The target is the N-terminal domain-containing protein of a bacterial PadR-family transcription regulator. The site, addressed here by an antibody Fv, centres on a charged helix end and the loop after it, flanked by strands and further helices.

Target sequence: MTTGQIAREIHLAFWKVHILHHAEERPIYGQWLLEELRRHGFHVSPGTLYPLLARMSADGWLRAASRSKAPASPKARREFVLTARGARALTELRQQVDELHREVVREAKTKR

Starting Fv: VH: EVQLVQSGAEVKKPGSSVKVSCKASGGNFRNFDISWVRQAPGQGLEWMGGISLSPDIINYAQKFQGRVTITADESTSTAYMELSSLRSEDTAVYYCARSGSPSKGYYLDSWGQGTLVTVSS VL: NFMLTQPHSVSESPGKTVTISCTRSSGIDDYVQFYWYQQRPGSAPTTVIYRNDVRPSGVPDRFSGSIDSSSNSASLTISGLKTEDEADYYCQSVDRDRRLRVFGGGTKLTVL

In silico complex, binder last:
Amino acid sequence: MTTGQIAREIHLAFWKVHILHHAEERPIYGQWLLEELRRHGFHVSPGTLYPLLARMSADGWLRAASRSKAPASPKARREFVLTARGARALTELRQQVDELHREVVREAKTKR
Amino acid sequence: EVQLVQSGAEVKKPGSSVKVSCKASGGNFRNFDISWVRQAPGQGLEWMGGISLSPDIINYAQKFQGRVTITADESTSTAYMELSSLRSEDTAVYYCARSGSPSKGYYLDSWGQGTLVTVSS
Amino acid sequence: NFMLTQPHSVSESPGKTVTISCTRSSGIDDYVQFYWYQQRPGSAPTTVIYRNDVRPSGVPDRFSGSIDSSSNSASLTISGLKTEDEADYYCQSVDRDRRLRVFGGGTKLTVL
Repeated sequence: MTTGQIAREIHLAFWKVHILHHAEERPIYGQWLLEELRRHGFHVSPGTLYPLLARMSADGWLRAASRSKAPASPKARREFVLTARGARALTELRQQVDELHREVVREAKTKR
Repeated sequence: EVQLVQSGAEVKKPGSSVKVSCKASGGNFRNFDISWVRQAPGQGLEWMGGISLSPDIINYAQKFQGRVTITADESTSTAYMELSSLRSEDTAVYYCARSGSPSKGYYLDSWGQGTLVTVSS
Repeated sequence: NFMLTQPHSVSESPGKTVTISCTRSSGIDDYVQFYWYQQRPGSAPTTVIYRNDVRPSGVPDRFSGSIDSSSNSASLTISGLKTEDEADYYCQSVDRDRRLRVFGGGTKLTVL
């Protein structure tokens, strides 16, 4: 396994936190999230992302919002918002991300 | 530091329309969510609607549905609110504000200076 | 569609603590967000609390927000009152799909 493969696996694991973060204040949807992830350097296919969103909704972290008007491409129509269960999880996950950043990034700089 | 600068005060006749502009500077306009909020003299704040530029999402308060049109021009970093069929009760200060945006994690403290629209015969 | 109810006015002495309530009329949501805005006479509003209890940078720590989901309400608490805190305060909330926003009627705070 290359360094690039390990980094991708780590980033894939944190996409859920990123999704919960963006779904907190306003609705999100798959096409927008694909573009958002690309701006952060992640090239994700719709075939990977849309099933992930569906699973997060089925598991109760997200829920579907009421349908918006269809654009020219109907594939990107489902909007999702954060649930109370998702919000509680996001609170805990933010603390864990902050602690990991402190130990792995900030403490590493101090020791060097 | 995001600054929102609005167009100047306007006096309008009943039945006409007004279009207020809101020019943003600083930040990445593409990532902004812009709300329009009005305040009649001596009254409270009233949300009229909002626009997200990426993705392209527009929502209107039910009270204004059919009379308000919110648009944006990314090339000039300017949002617009047009209110039609004006009545005297539409006399108010109209604000644009960057509010409810998750895109940068920035605090939402960017309000325009307000635009007074007076509707009188 | 829902309404937010705030007291019309509150008053308190400098150095004391005041709490401004904001009660939502309808809609049991599993996760509801509240925002608080301060408006001094002749000025545009500014945000003092977002996402229920988060202070924007530059807002003094004597401002705090809380929610009570059992009563569908939020509170803004200002401790150590200063004369400069005299202003109108508005709560805002969002619908369950986070598409529509509603302001409360506003509360005039007098510091005397």

All structures and binding outcomes here were computed, not measured. H: and L: mark the antibody's heavy and light chains, and unprefixed residues belong to the target. Numbering is sequential along each chain.

## L:D30R

Against the target, the L:D30R variant was predicted to perform far worse than the starting design. L:Asp30 in CDR-L1 had rested against Thr83, and with arginine the complex could not be modelled reliably. A long cation near Arg63 may be unwelcome, though no contacts could confirm that.

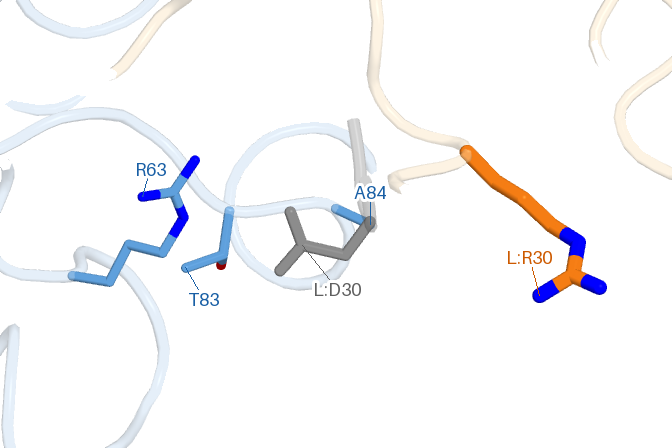
L:D30R laid onto the earlier pose, with the old side chain gray, the new one orange, and target Arg63, Thr83 and Ala84 blue. In every panel, a dashed line is a polar contact in that particular model; some don't hold up in repeat predictions, and the text doesn't count them.

## H:D33E

The call for H:D33E was that predicted binding stayed flat. Either acid at this CDR-H1 position formed a salt bridge with Arg26, suggesting that the pairing could absorb an extra methylene.

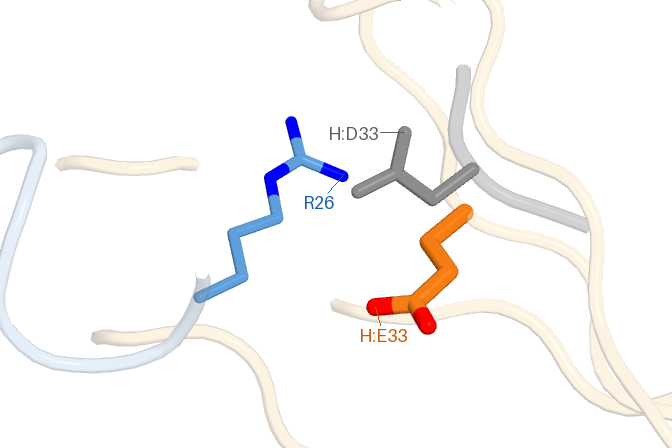
H:D33E beside Arg26.

## H:S52W

Introduced into CDR-H2, H:S52W improved the predicted affinity and was carried forward. Serine had only grazed Arg26, whereas tryptophan packed against Arg26 and Pro27, probably covering surface that a small side chain left exposed. Contacts also appeared elsewhere: H:Tyr106 packed against Arg26, L:Asp29 paired with Arg63, and L:Tyr35 hydrogen-bonded to Glu25.

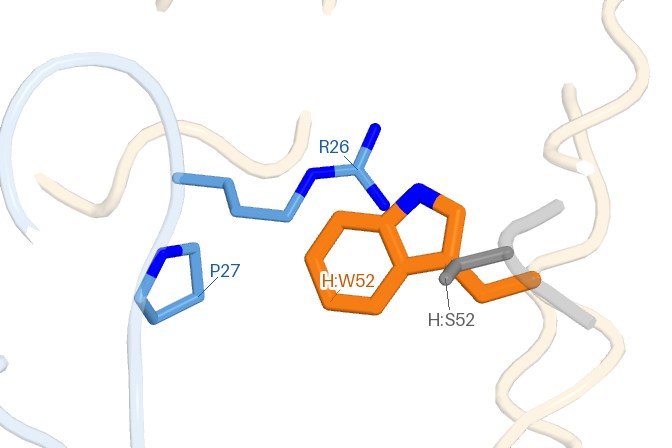
H:S52W with Arg26 and Pro27.

## H:Y106R

With H:Y106R, the binder was predicted to perform like the running best. Arginine kept this CDR-H3 residue's backbone hydrogen bond to Glu25 and its packing against Glu25 and Arg26. Those contacts apparently needed no ring, and placing a positive charge near Arg26 carried no evident net cost.

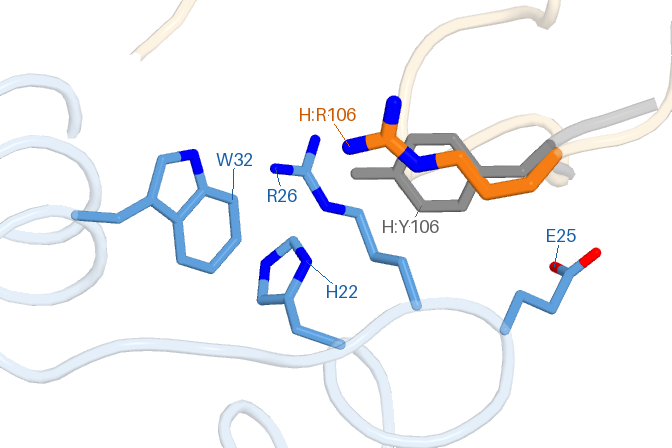
H:Y106R among His22, Glu25, Arg26 and Trp32.

## H:N31Q

For the H:N31Q variant, the modelled interface bound no differently. Neither amide in CDR-H1 made a lasting target contact, and the loss of H:Pro102's packing against His21 had little apparent effect.

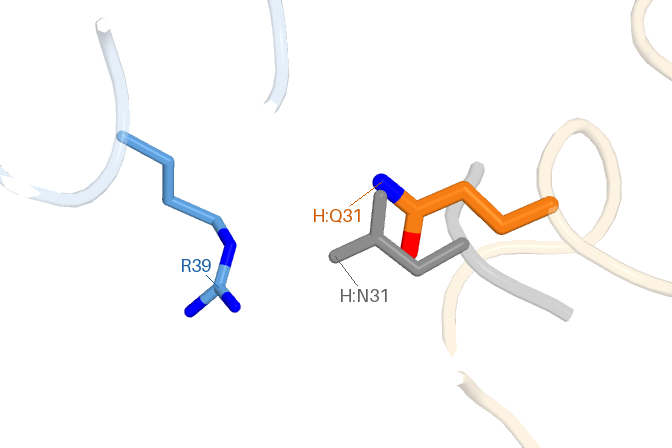
H:N31Q shown with Arg39.

## H:P55L

The H:P55L variant gained predicted affinity and became the running best. Proline in CDR-H2 had lain against Tyr29. Leucine reached Arg26, Tyr29 and Trp32 and added a backbone hydrogen bond to Tyr29. A larger hydrophobic side chain plausibly suits this aromatic patch, and replacing proline also frees a backbone NH. Nearby, H:Ser54 gained a hydrogen bond to Arg26, while H:Trp52 stopped packing against that residue.

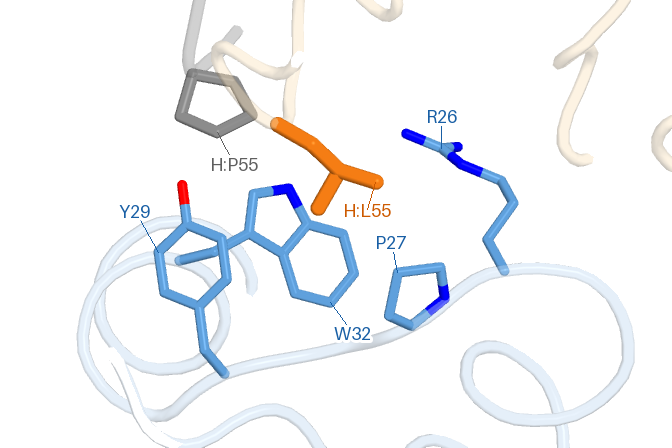
H:P55L with Arg26, Pro27, Tyr29 and Trp32.

## L:D97E

Against the target, L:D97E performed far worse than the running best in the prediction. L:Asp97 in CDR-L3 had nestled against Ala65 and Ser66, hydrogen-bonding to the Ser66 backbone. Glutamate left no dependable binding arrangement. Since the charge was unchanged, extra length in a close fit is the likely cause.

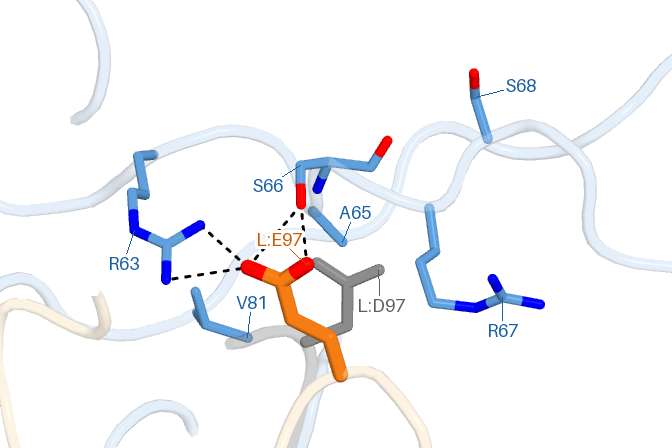
L:D97E with Arg63, Ala65, Ser66 and Arg67.

## L:R99F

For L:R99F, the computed call was unchanged binding. This CDR-L3 position traded a salt bridge with Glu79 for packing against Pro27, Ala65, Arg67 and Glu79. The antibody shifted, gaining backbone hydrogen bonds at H:Ser54 and H:Gly105 but losing the one from H:Leu55 to Tyr29 and the H:Asp33 salt bridge. Gains and losses may have cancelled.

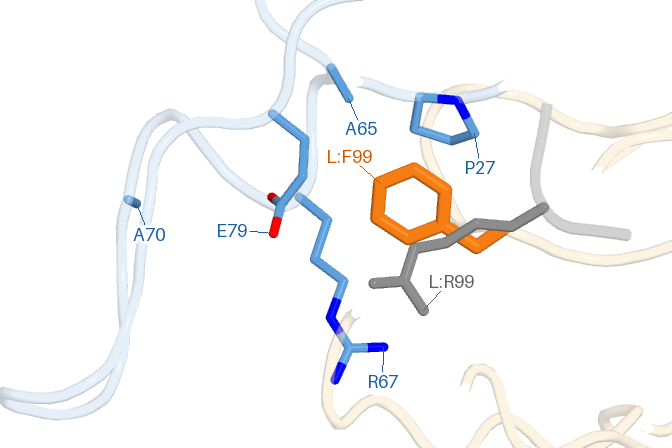
L:R99F with Pro27, Ala65, Arg67 and Glu79.

## L:R98H

Placed in CDR-L3, L:R98H conserved the predicted affinity. Arginine had packed against Glu25, Arg26 and Val81 and hydrogen-bonded to the Leu82 backbone, while sitting near the like-charged Arg63. Histidine kept the packing and bonded to the Glu24 backbone instead, apparently an adequate exchange.

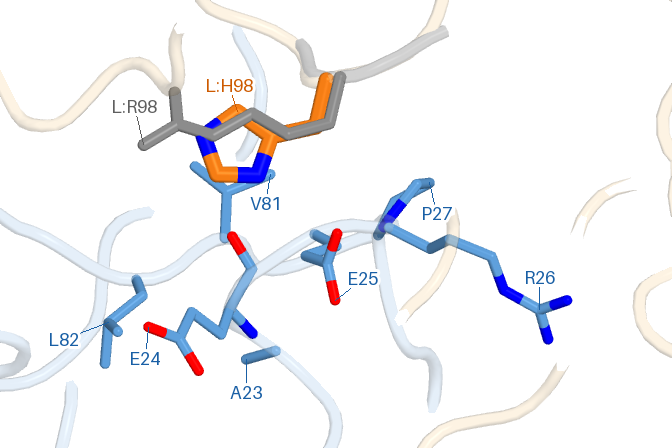
L:R98H with Glu24, Glu25, Arg26, Val81 and Leu82.

## L:R98M

With L:R98M, the binder was predicted to underperform the running best. Methionine packed against the same residues as arginine, plus Glu24, but made no hydrogen bond. Arginine and histidine each bonded to the target's backbone, so this position seems to need a polar group as well as bulk.

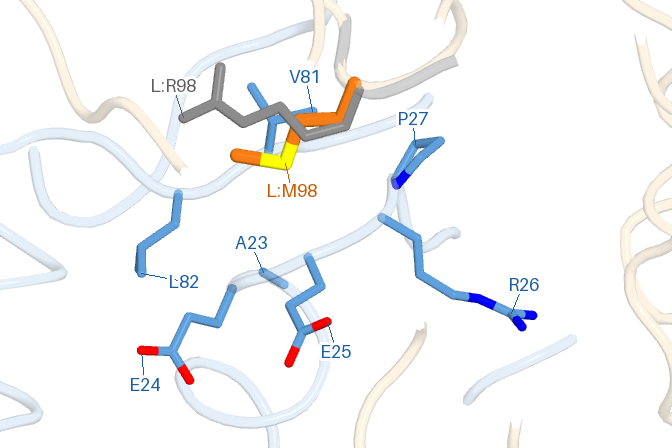
L:R98M with Glu24, Glu25, Arg26, Val81 and Leu82.

## L:Y35V

For the L:Y35V variant, the modelled interface bound far worse. L:Tyr35 in CDR-L1 had hydrogen-bonded to Glu25, while the short, nonpolar valine made no consistent contact. L:Gln33 also rearranged, moving its hydrogen bond from the backbone of Glu24 to the side chain and packing against Glu25. The penalty may reflect the lost hydroxyl, the lost ring, or both.

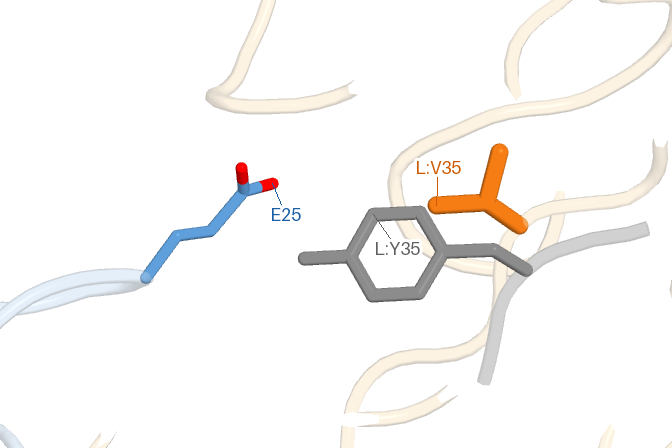
L:Y35V beside Glu25.

## L:Q33L

The L:Q33L variant gained predicted affinity and took over as the running best. This CDR-L1 position gave up a hydrogen bond to the Glu24 backbone and packed against Glu25, presumably along its aliphatic stem. L:Arg98 picked up a bond to the Glu24 backbone, which may explain why the glutamine was dispensable.

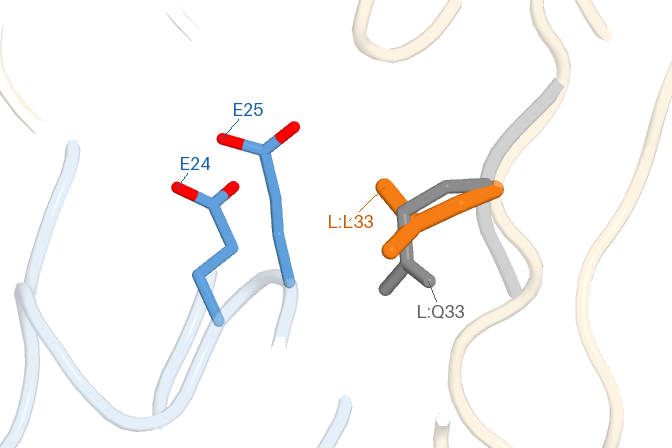
L:Q33L with Glu24 and Glu25.

## H:P102Y

Against the target, H:P102Y was predicted to be on par with the running best. Proline in CDR-H3 had sat against His21 and His22, whereas tyrosine merely brushed His21, so its size bought no extra packing. Elsewhere, H:Tyr106 gained a hydrogen bond to His22 and L:Asp30 lost a salt bridge with Arg63.

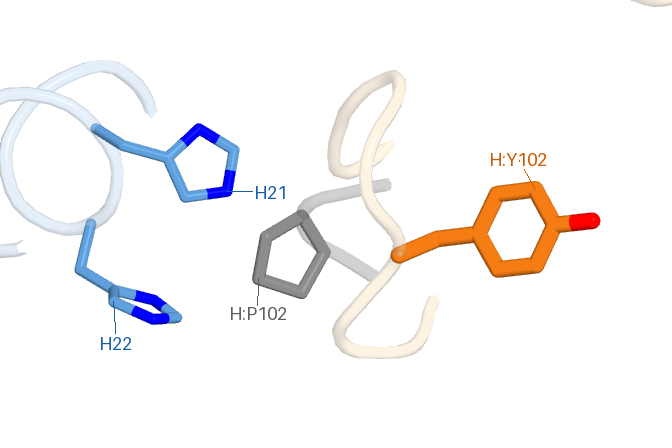
H:P102Y with His21 and His22.

## H:W52F

The call on H:W52F was level predicted binding. Phenylalanine lay against Pro27 just as tryptophan had. Given the earlier gain over serine, a single aromatic ring seems sufficient at this CDR-H2 position.

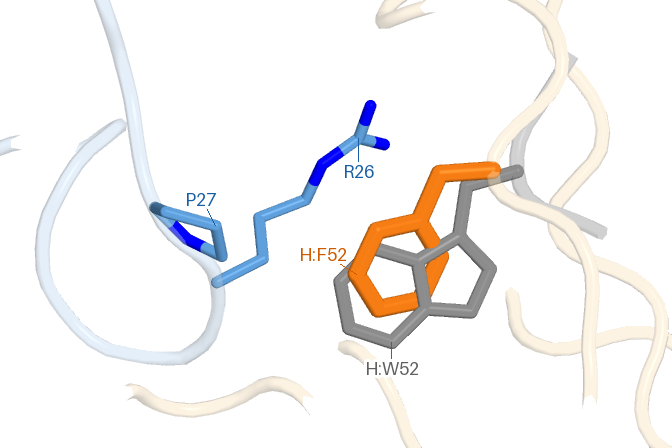
H:W52F with Arg26 and Pro27.

## H:R30E

Introduced into CDR-H1, H:R30E left the expected affinity about the same. H:Arg30 had been near Arg39 in the starting model, but by now neither it nor glutamate engaged the target consistently, which probably explains why reversing the charge mattered little.

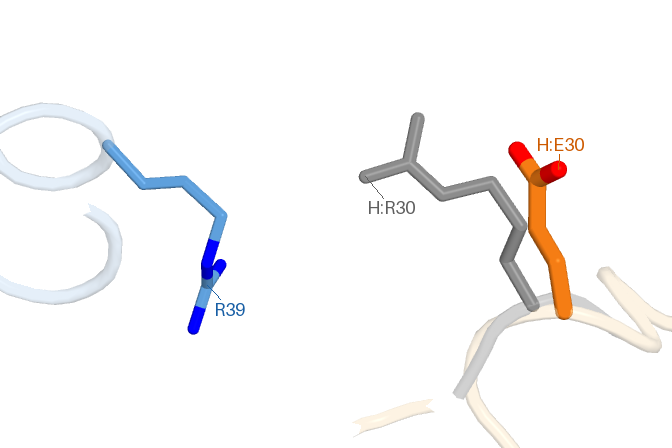
H:R30E shown with Arg39.

## L:D97S

With L:D97S, the modelled binder performed like the running best. By this stage, aspartate had hydrogen bonds to Ser66 and the Arg67 backbone, plus a salt bridge with Arg67. Serine only skimmed Pro27, Ala65, Ser66 and Val81. The contacts do not explain why so much could be lost, but shortening this CDR-L3 side chain was tolerated where lengthening it was not.

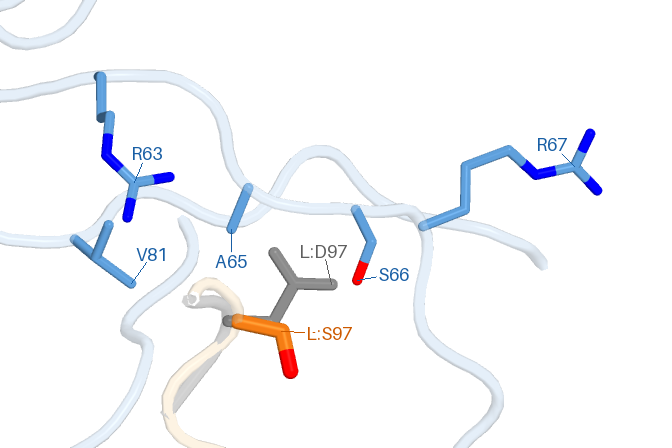
L:D97S with Ala65, Ser66, Arg67 and Val81.

## The best design and what the target favors

The best design carried H:S52W, H:P55L and L:Q33L. It had a confidently modelled interface and was predicted to bind far better than the start.

Final Fv: VH: EVQLVQSGAEVKKPGSSVKVSCKASGGNFRNFDISWVRQAPGQGLEWMGGIWLSLDIINYAQKFQGRVTITADESTSTAYMELSSLRSEDTAVYYCARSGSPSKGYYLDSWGQGTLVTVSS VL: NFMLTQPHSVSESPGKTVTISCTRSSGIDDYVLFYWYQQRPGSAPTTVIYRNDVRPSGVPDRFSGSIDSSSNSASLTISGLKTEDEADYYCQSVDRDRRLRVFGGGTKLTVL

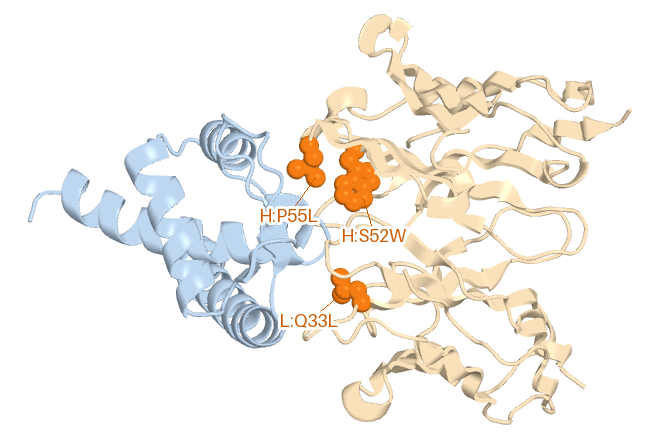
The final complex, with the target pale blue, the binder pale orange and the side chains that differ from the start as orange spheres.

The predictions favor hydrophobic packing along the target's Glu25 to Trp32 stretch: an aromatic ring at H:52 against Pro27, leucine at H:55 against Tyr29 and Trp32, and leucine at L:33 against Glu25. Alongside these, they favor tyrosine at L:35 to bond with Glu25, and arginine or histidine at L:98 to bond with the target's backbone. Either acid at H:33 paired with Arg26. L:Tyr31 and L:Arg51 also engaged the Glu24 region, but were never varied.

The changes to avoid, by these predictions, are arginine at L:30, glutamate at L:97, valine at L:35 and methionine at L:98. The mutations tried at H:30, H:31, H:102, H:106 and L:99 were tolerated but brought no predicted gain.